Mutating a nanobody against a cellobiose-specific PTS IIB component

The target was the cellobiose-specific IIB component of a sugar phosphotransferase system (PTS) from the Terrabacteria group. The site lay along a helix bearing both charged and hydrophobic side chains, and continued into the following loop and strand.

Target sequence: MKLLLACAAGMSTSILVKKINDAALDEGIEIAVQAVPVTEALEIGNAWDVVLLGPQVAFKLKQFQETLNVPVAVIPSMDYARGDGEAVLEFAHEMYNDSK

Starting nanobody sequence: DVQLVESGGGSVQAGGSLRLSCAASGRNIRIDAAAWFRQAPGKEREFVVAIFLSEGKISYADSVKGRFTISVDNAKDTVYLQMNSLKPEDTAVYYCAATILNLATGTWSLYWGLGTQVTVSS

In silico complex, binder last:
Amino acid sequence: MKLLLACAAGMSTSILVKKINDAALDEGIEIAVQAVPVTEALEIGNAWDVVLLGPQVAFKLKQFQETLNVPVAVIPSMDYARGDGEAVLEFAHEMYNDSK
Amino acid sequence: DVQLVESGGGSVQAGGSLRLSCAASGRNIRIDAAAWFRQAPGKEREFVVAIFLSEGKISYADSVKGRFTISVDNAKDTVYLQMNSLKPEDTAVYYCAATILNLATGTWSLYWGLGTQVTVSS
């Protein structure tokens, strides 16, 4: 699964990306995870399997869903704030499986 | 780009020892978590061990506890698996995986190796 995270400019999501990769390692799952600024995510999002928006850019959700051909959702604010990589990974997997 | 290359596999008699190495190719990298998985013929890939350095946590599968030891040497960018008291049921292809920080860009990625064969004969 190829997972793209869209974040606010100047926001670091590196800890969340790390936690998602660690969760995938623990489960033995192959995943590619990348976090980019929201403007770049809109440009490249169709090359990914799932696009997740950080809570700070949640107002962009409709634009992404109208522009991209892949599943787009907002990361639950509690999972984002806690850096809960396992929860975010599970959320992304559910979106991926439902989009089949 | 980073690649993981396993080595140290081979054939050994039951009760023997092997040390697997998994070298990460690349510059300005840091291994922060690593795991070994194995796949025996006709079976699904199974978890063996994981280490999470920043959490100070190591988790072993019950079947290898007390016999196998994982370690990471960031000076050599290498993950190790010391396997002692080997049994025929340990025969498998062993895969390493690691979460690696690119120190130049601050990005985290998960990499998988291609595997190394371990054969334990009775």
């Amino acid at each position: 699964m190829k997972l793209l995270l869209a974040c606010a400019a100047g926001m670091s999501t590196s800890i969340l990306v790390k936690k998602i990769n660690d969760a995938a390692l623990d489960e033995g799952i192959e995943i590619a995870v990348q976090a980019v600024p929201v403007t770049e995510a809109l440009e490249i999002g169709n090359a990914w399997d799932v696009v997740l928006l950080g809570p700070q850019v949640a107002f962009k959700l409709k634009q992404f869903q109208e522009t991209l051909n892949v599943p787009v959702a907002v990361i639950p604010s509690m999972d984002y704030a806690r850096g809960d990589g396992e929860a975010v990974l599970e959320f992304a997997h559910e979106m991926y499986n439902d989009s089949k | 780009d980073v690649q993981l290359v396993e080595s140290g596999g081979g054939s050994v008699q039951a009760g023997g020892s092997l040390r697997l190495s998994c070298a990460a190719s690349g510059r300005n990298i840091r291994i922060d978590a690593a795991a070994w998985f194995r796949q025996a013929p006709g079976k699904e890939r199974e978890f063996v061990v994981a280490i999470f350095l920043s959490e100070g946590k190591i988790s072993y599968a019950d079947s290898v506890k007390g016999r196998f030891t994982i370690s990471v040497d960031n000076a050599k960018d290498t993950v190790y698996l010391q396997m002692n008291s080997l049994k025929p049921e340990d025969t498998a292809v062993y895969y390493c995986a690691a979460t690696i920080l690119n120190l130049a860009t601050g990005t985290w990625s998960l990499y998988w190796g291609l595997g190394t064969q371990v054969t334990v004969s009775s």

All structures and binding outcomes described here were computed, not measured. Residues are numbered sequentially along each chain, without an antibody numbering scheme.

In the starting model, the nanobody's three binding loops (CDR1, CDR2 and CDR3) met the target helix around Lys18, Asn21, Asp22 and Leu25. Its framework residues Phe37, Arg45 and Trp112 met the target loop from Gly28 to Glu30. Each step mutated the nanobody and was compared with the parent sequence, the best design up to that point.

1. D32Y in CDR1 was combined with T99H in CDR3. Asp32 had formed a salt bridge with target Lys18 while lying near the like-charged Asp22, and Thr99 had grazed target Asn21, Asp22 and Leu25. The variant was predicted to bind far worse. It had no reliable pose, perhaps because a charge pair was lost or the new rings crowded the helix.

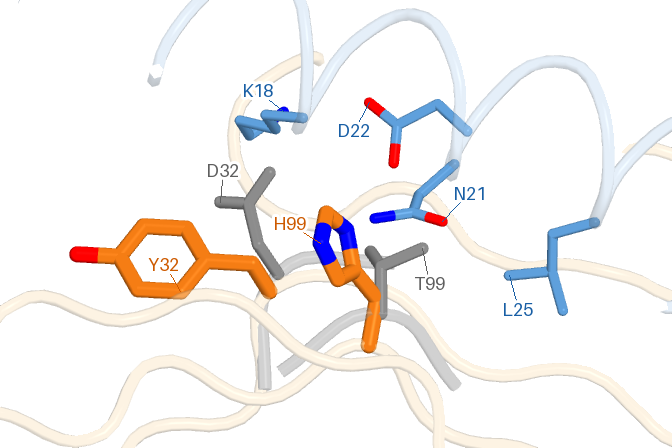
D32Y and T99H near target Lys18, Asn21, Asp22 and Leu25, with old side chains gray, new ones orange and target residues blue. Each close-up shows one of several predicted models, with close polar atoms joined by dashes; the description keeps to bonds found in a majority of the models.

2. D32P alone replaced the same partner of target Lys18. The mutation was computed to be highly unfavorable, and the nanobody could not be placed with confidence. Proline has no charge and restricts the backbone, so it may have cost both the salt bridge and the shape of CDR1.

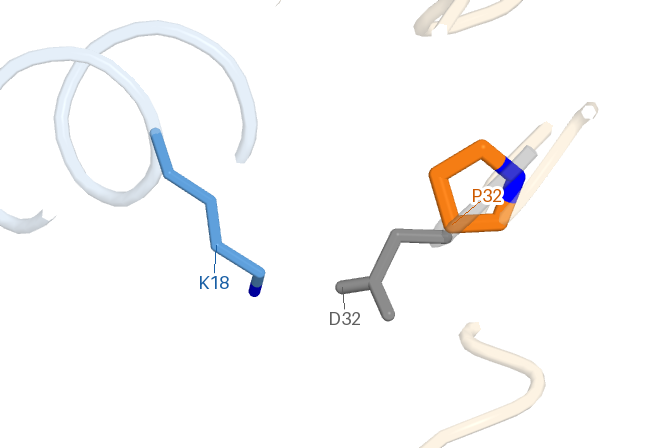
D32P beside target Lys18.

3. S54G removed a CDR2 hydrogen bond to target Lys18, and L110R replaced a CDR3 leucine resting on target Asn21, Ala24 and Leu25. The pair came out far behind in the prediction, with no dependable pose. A charge on this largely nonpolar patch was a plausible cause, as was the missing hydrogen bond.

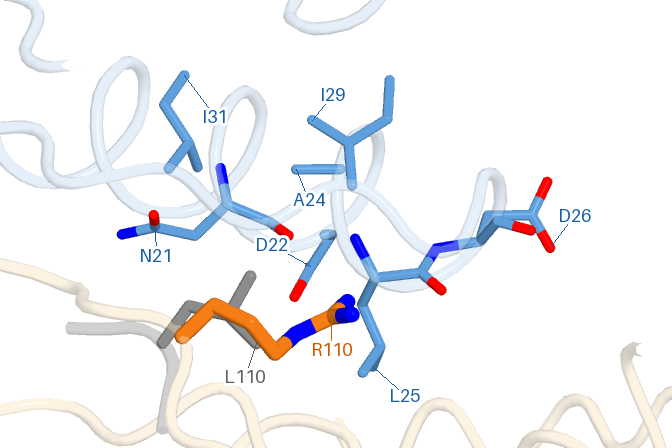
L110R laid onto the parent's pose, near target Asn21, Ala24, Leu25 and Ile31.

4. A33I enlarged a CDR1 residue lightly touching target Asp22 and Leu25, while L110A shortened the leucine over target Ala24 and Leu25. By the model, this variant was much less likely to bind. Its placement was uncertain, and either crowding at position 33 or a cavity at 110 could have been responsible.

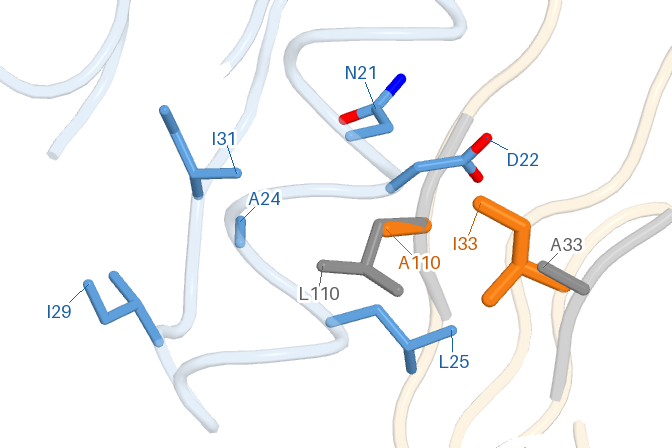
A33I and L110A laid onto the parent's pose, near target Asn21, Asp22, Ala24 and Leu25.

5. K57R changed a CDR2 lysine with no steady target contact. W108Y changed a CDR3 tryptophan that lay against target Ser14 and Lys18 and made a backbone hydrogen bond to Asn21. The modelled interaction got stronger, and both mutations entered the parent sequence. Arg57 formed a salt bridge with target Asp26, while Tyr108 kept the Lys18 and Asn21 contacts but no longer packed against Ser14. Arginine's longer reach offered a likely explanation, although neither mutation was tested alone.

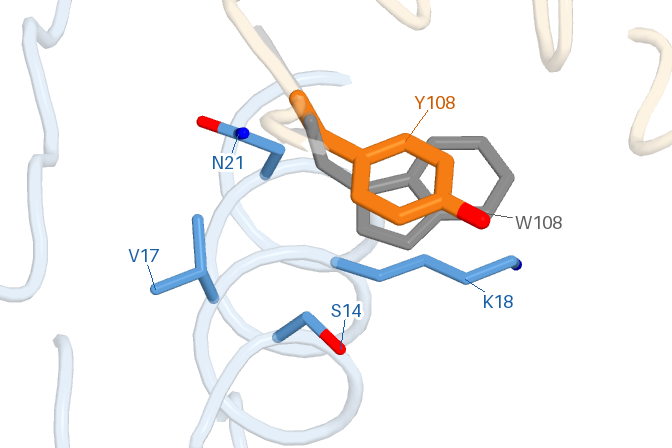
W108Y beside target Ser14, Val17, Lys18 and Asn21.

6. A34F in CDR1 was paired with F52L in CDR2. Ala34 had just reached target Leu25, whereas Phe52 had covered target Asp22, Leu25 and Asp26. Predicted binding was far worse, and no convincing complex emerged. The added ring may have lacked room, or leucine may have replaced the original ring poorly.

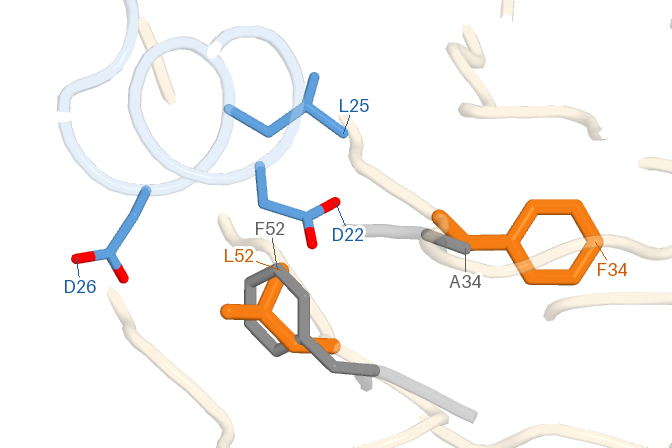
A34F and F52L near target Asp22, Leu25 and Asp26.

7. F52I put a branched side chain in place of that same ring, and R57K returned the partner of target Asp26 to lysine. The combination was computed to be strongly unfavorable and gave no trustworthy pose. Because the starting design had docked with Lys57, suspicion fell mainly on Ile52.

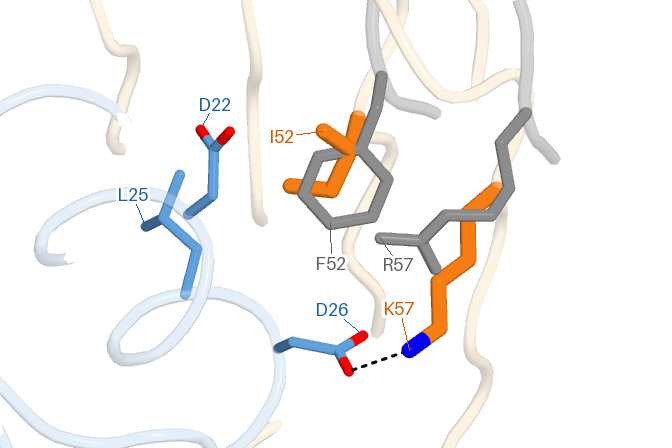
F52I and R57K near target Asp22, Leu25 and Asp26.

8. A33Y and F52L altered two residues facing target Asp22 and Leu25, the alanine loosely and the phenylalanine closely. The variant fell far behind in the prediction, without a well-defined pose. Added bulk in CDR1 and loss of the CDR2 ring were again inseparable as possible causes.

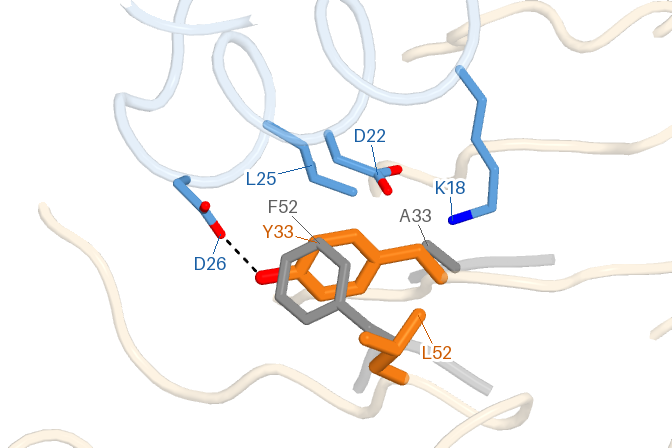
A33Y and F52L near target Lys18, Asp22, Leu25 and Asp26.

9. S109Y enlarged a CDR3 serine that brushed target Asn21. Predicted binding was about the same, and the parent sequence was retained. Tyr109 also reached target Val33 and Gln34, but apparently too lightly to matter.

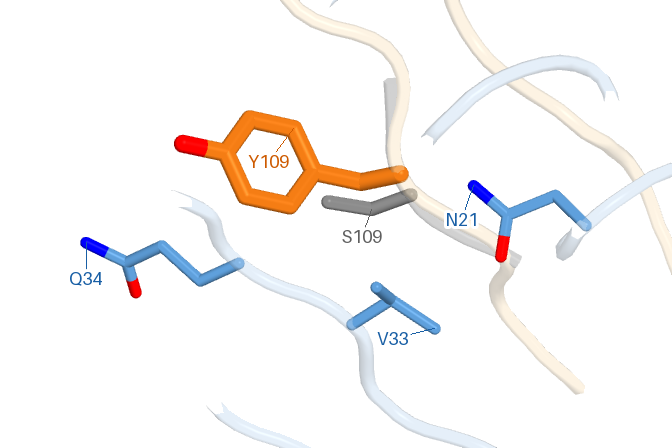
S109Y beside target Asn21, Val33 and Gln34.

10. F52V changed only the ring lying across target Asp22, Leu25 and Asp26. The model made this nanobody far less likely to bind and could not place it reliably. This isolated position 52, suggesting that a small, branched side chain could not supply the broad face of a ring.

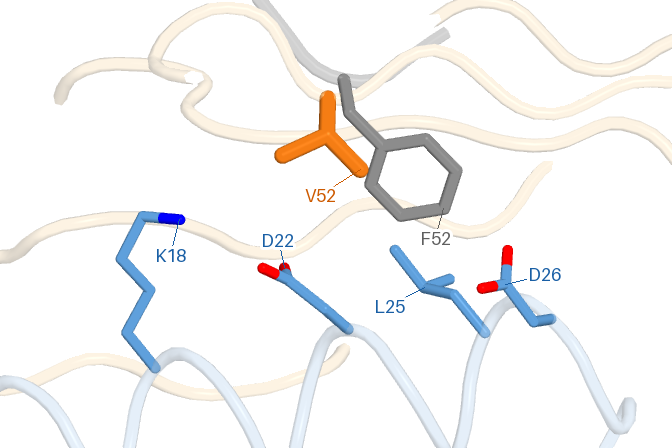
F52V near target Lys18, Asp22, Leu25 and Asp26.

11. G106E and L110K introduced charges into CDR3. Gly106 had skimmed target Ser14, and Leu110 had rested on target Asn21 and Ala24. The modelled interaction became much weaker, with no settled pose. As in steps 3 and 4, loss of the leucine's packing was a possible cause, but a second mutation clouded the inference.

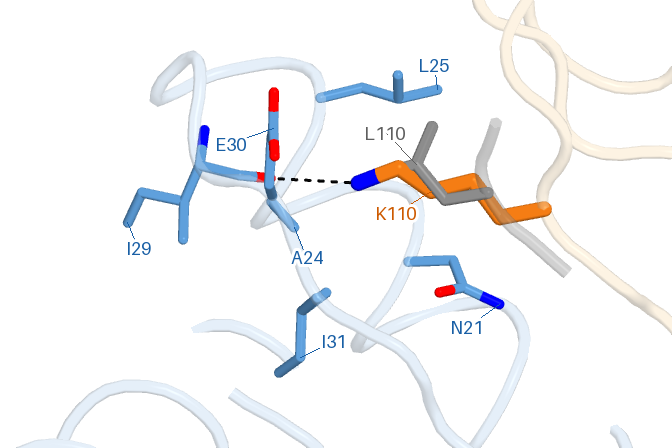
L110K near target Asn21, Ala24, Leu25 and Ile31.

12. T99V exchanged a hydroxyl for a methyl group on the CDR3 residue that grazed target Asn21, Asp22 and Leu25. The variant was predicted to bind far better and became the parent sequence. Val99 packed against target Asn21 and Leu25. Since valine and threonine have nearly the same shape, the gain probably came from presenting a fully nonpolar surface to the target leucine without needing more room.

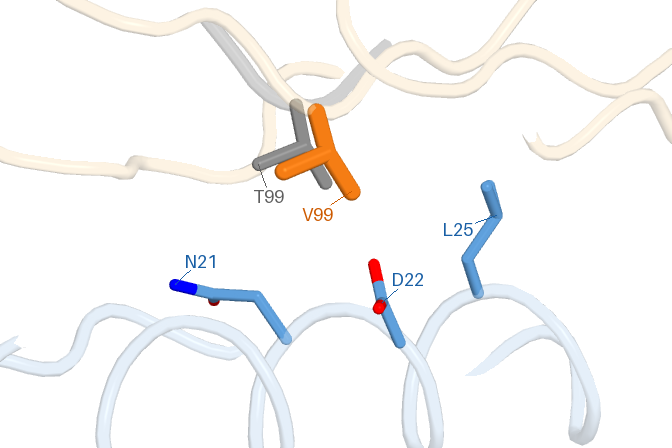
T99V beside target Asn21, Asp22 and Leu25.

13. A104D added a negative charge at a CDR3 position with no persistent target contact. The prediction was essentially unchanged, and the mutation was not kept. Asp104 also stayed clear of the target, presumably facing solvent.

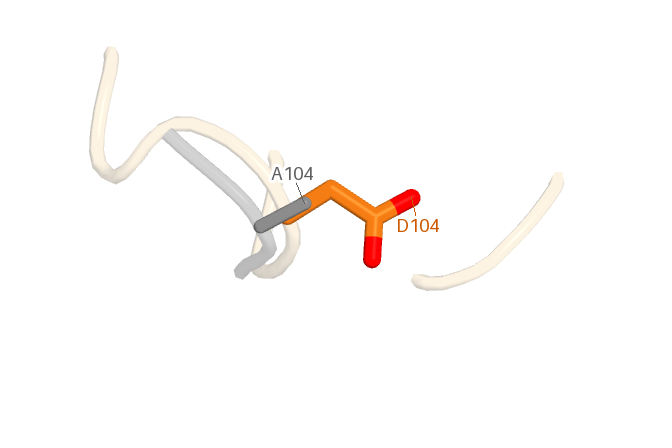
A104D, with no target residue close enough to be drawn.

14. V99T restored threonine where valine had packed against target Asn21 and Leu25, and Y108F removed the hydroxyl from the ring on target Lys18. Together they were computed to be very unfavorable. Thr99 made only glancing contacts, and Phe108 lay against target Ser14 and Lys18 without the backbone hydrogen bond to Asn21. Nanobody Leu110 lost its packing on target Ala24, although nanobody Arg45 gained a salt bridge with target Glu30. Reversing step 12 probably explained much of the decline, leaving the effect of Y108F uncertain.

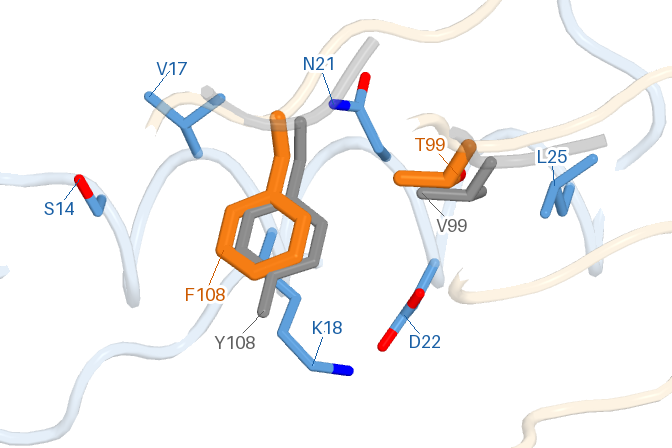
V99T and Y108F near target Ser14, Lys18, Asn21 and Leu25.

15. S109Y again replaced the serine beside target Asn21, now with Val99 present in the nanobody. It came out about level in the prediction and was not carried forward. The tyrosine only brushed target Asn21 and Val33, consistent with a position at the rim of the interface.

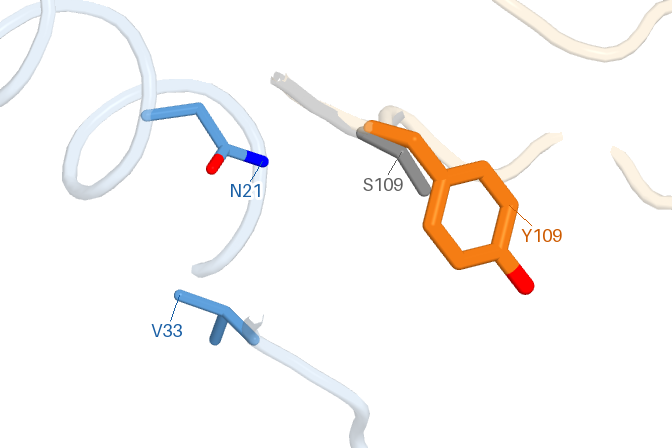
S109Y beside target Asn21 and Val33.

16. F52H replaced the ring over target Asp22, Leu25 and Asp26, together with S109Y beside target Asn21. This variant was more likely to bind, by the model, and both mutations joined the parent sequence. His52 gave up packing on Leu25 but stayed against Asp22 and hydrogen-bonded to Asp26, while Tyr109 remained peripheral. Because S109Y alone had been neutral in the same parent, histidine probably supplied the gain. Unlike leucine, isoleucine or valine, it kept a flat ring, and it added a polar partner for an acidic surface.

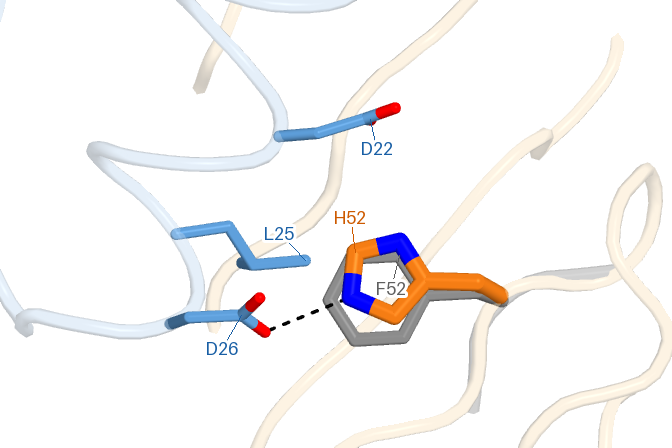
F52H beside target Asp22, Leu25 and Asp26.

17. A35R replaced a CDR1 alanine nestled against target Leu25, and E55N removed a CDR2 negative charge near target Asp22. The pair was predicted to bind much worse and yielded no credible pose. Any relief of charge repulsion may have been outweighed by forcing a long, charged arginine into a small nonpolar space.

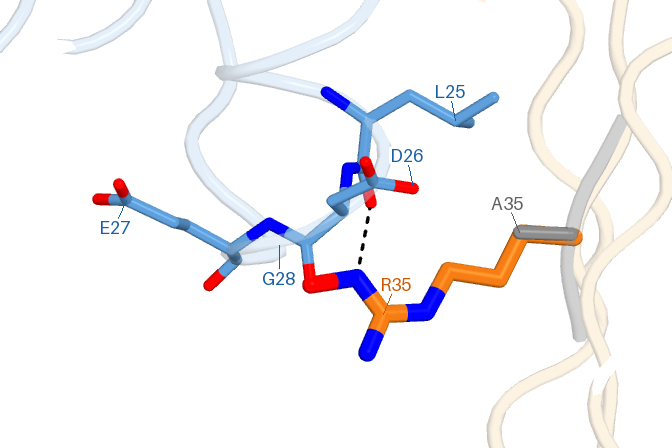
A35R near target Leu25, Asp26, Glu27 and Gly28.

18. R57Y replaced the arginine salt-bridged to target Asp26. The modelled interaction held about steady, and the parent sequence stood. Tyr57 scarcely reached Asp26. Meanwhile, target Lys18 gained a salt bridge with nanobody Glu55 and lost its hydrogen bond with nanobody Ser54, so one charge pair may have compensated for another.

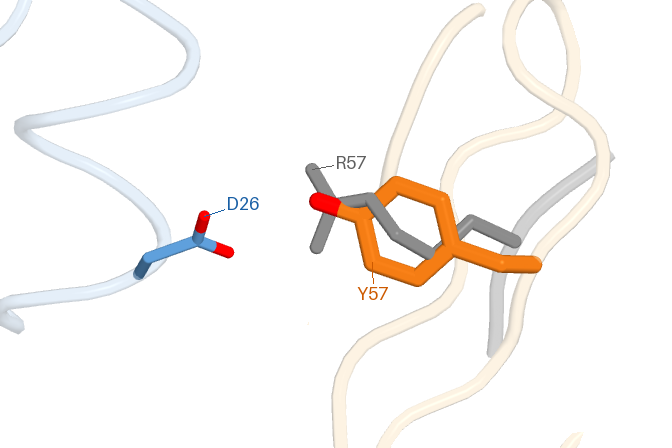
R57Y beside target Asp26.

19. E55W replaced the glutamate near target Asp22, and L110I moved the branch point of the side chain on target Asn21, Ala24 and Leu25. The variant came out far behind in the prediction. Trp55 lay against target Lys18 and Lys19 and hydrogen-bonded to Asp22. Ile110 traded target Asn21 for Ile31, and nanobody Phe37 lost its packing on target Glu27. With gains as well as losses, the contacts did not readily explain so large a decline.

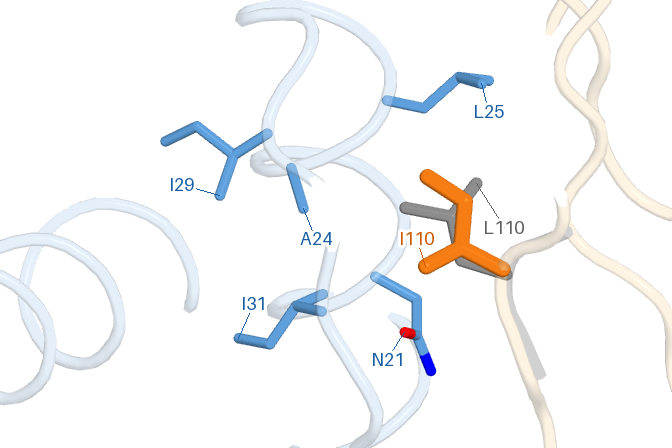
L110I near target Asn21, Ala24, Leu25 and Ile31.

The best design came from step 16. It carried F52H, K57R, T99V, W108Y and S109Y, had a confidently modelled interface, and was predicted to bind far better than the starting nanobody.

Final nanobody sequence: DVQLVESGGGSVQAGGSLRLSCAASGRNIRIDAAAWFRQAPGKEREFVVAIHLSEGRISYADSVKGRFTISVDNAKDTVYLQMNSLKPEDTAVYYCAAVILNLATGTYYLYWGLGTQVTVSS

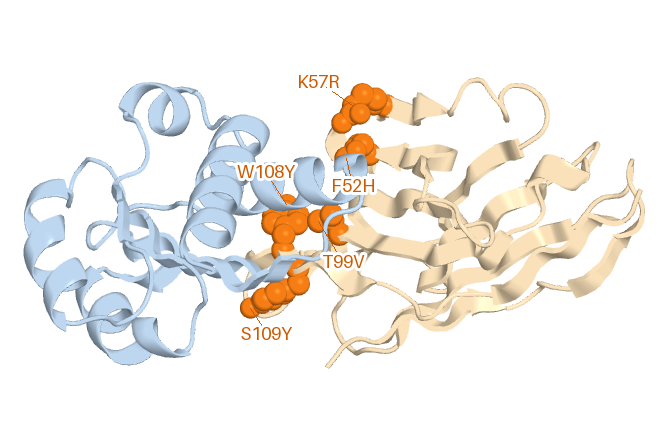
The final complex, with the target pale blue, the nanobody pale orange and the side chains that differ from the start as orange spheres.

Against this target, the predictions favored compact nonpolar side chains around target Leu25, supplied by nanobody Ala35, Val99 and Leu110. Valine at 99 gave the clearest single gain. Toward target Asp22 and Asp26, they favored a flat ring at nanobody position 52, preferably a hydrogen-bonding histidine. Nanobody Arg57 added a salt bridge there, although tyrosine served about equally well. Target Lys18 was met by the nanobody's acidic Asp32, polar Ser54 and aromatic Tyr108, while framework Phe37, Arg45 and Trp112, which were never varied, held the target loop.

The predictions disfavored replacing nanobody Asp32 or putting an aliphatic side chain at 52. They also went against every variant that enlarged alanines 33 to 35 or replaced Leu110, though those mutations always came with another. The mutations tried at peripheral positions 104 and 109 made little predicted difference on their own.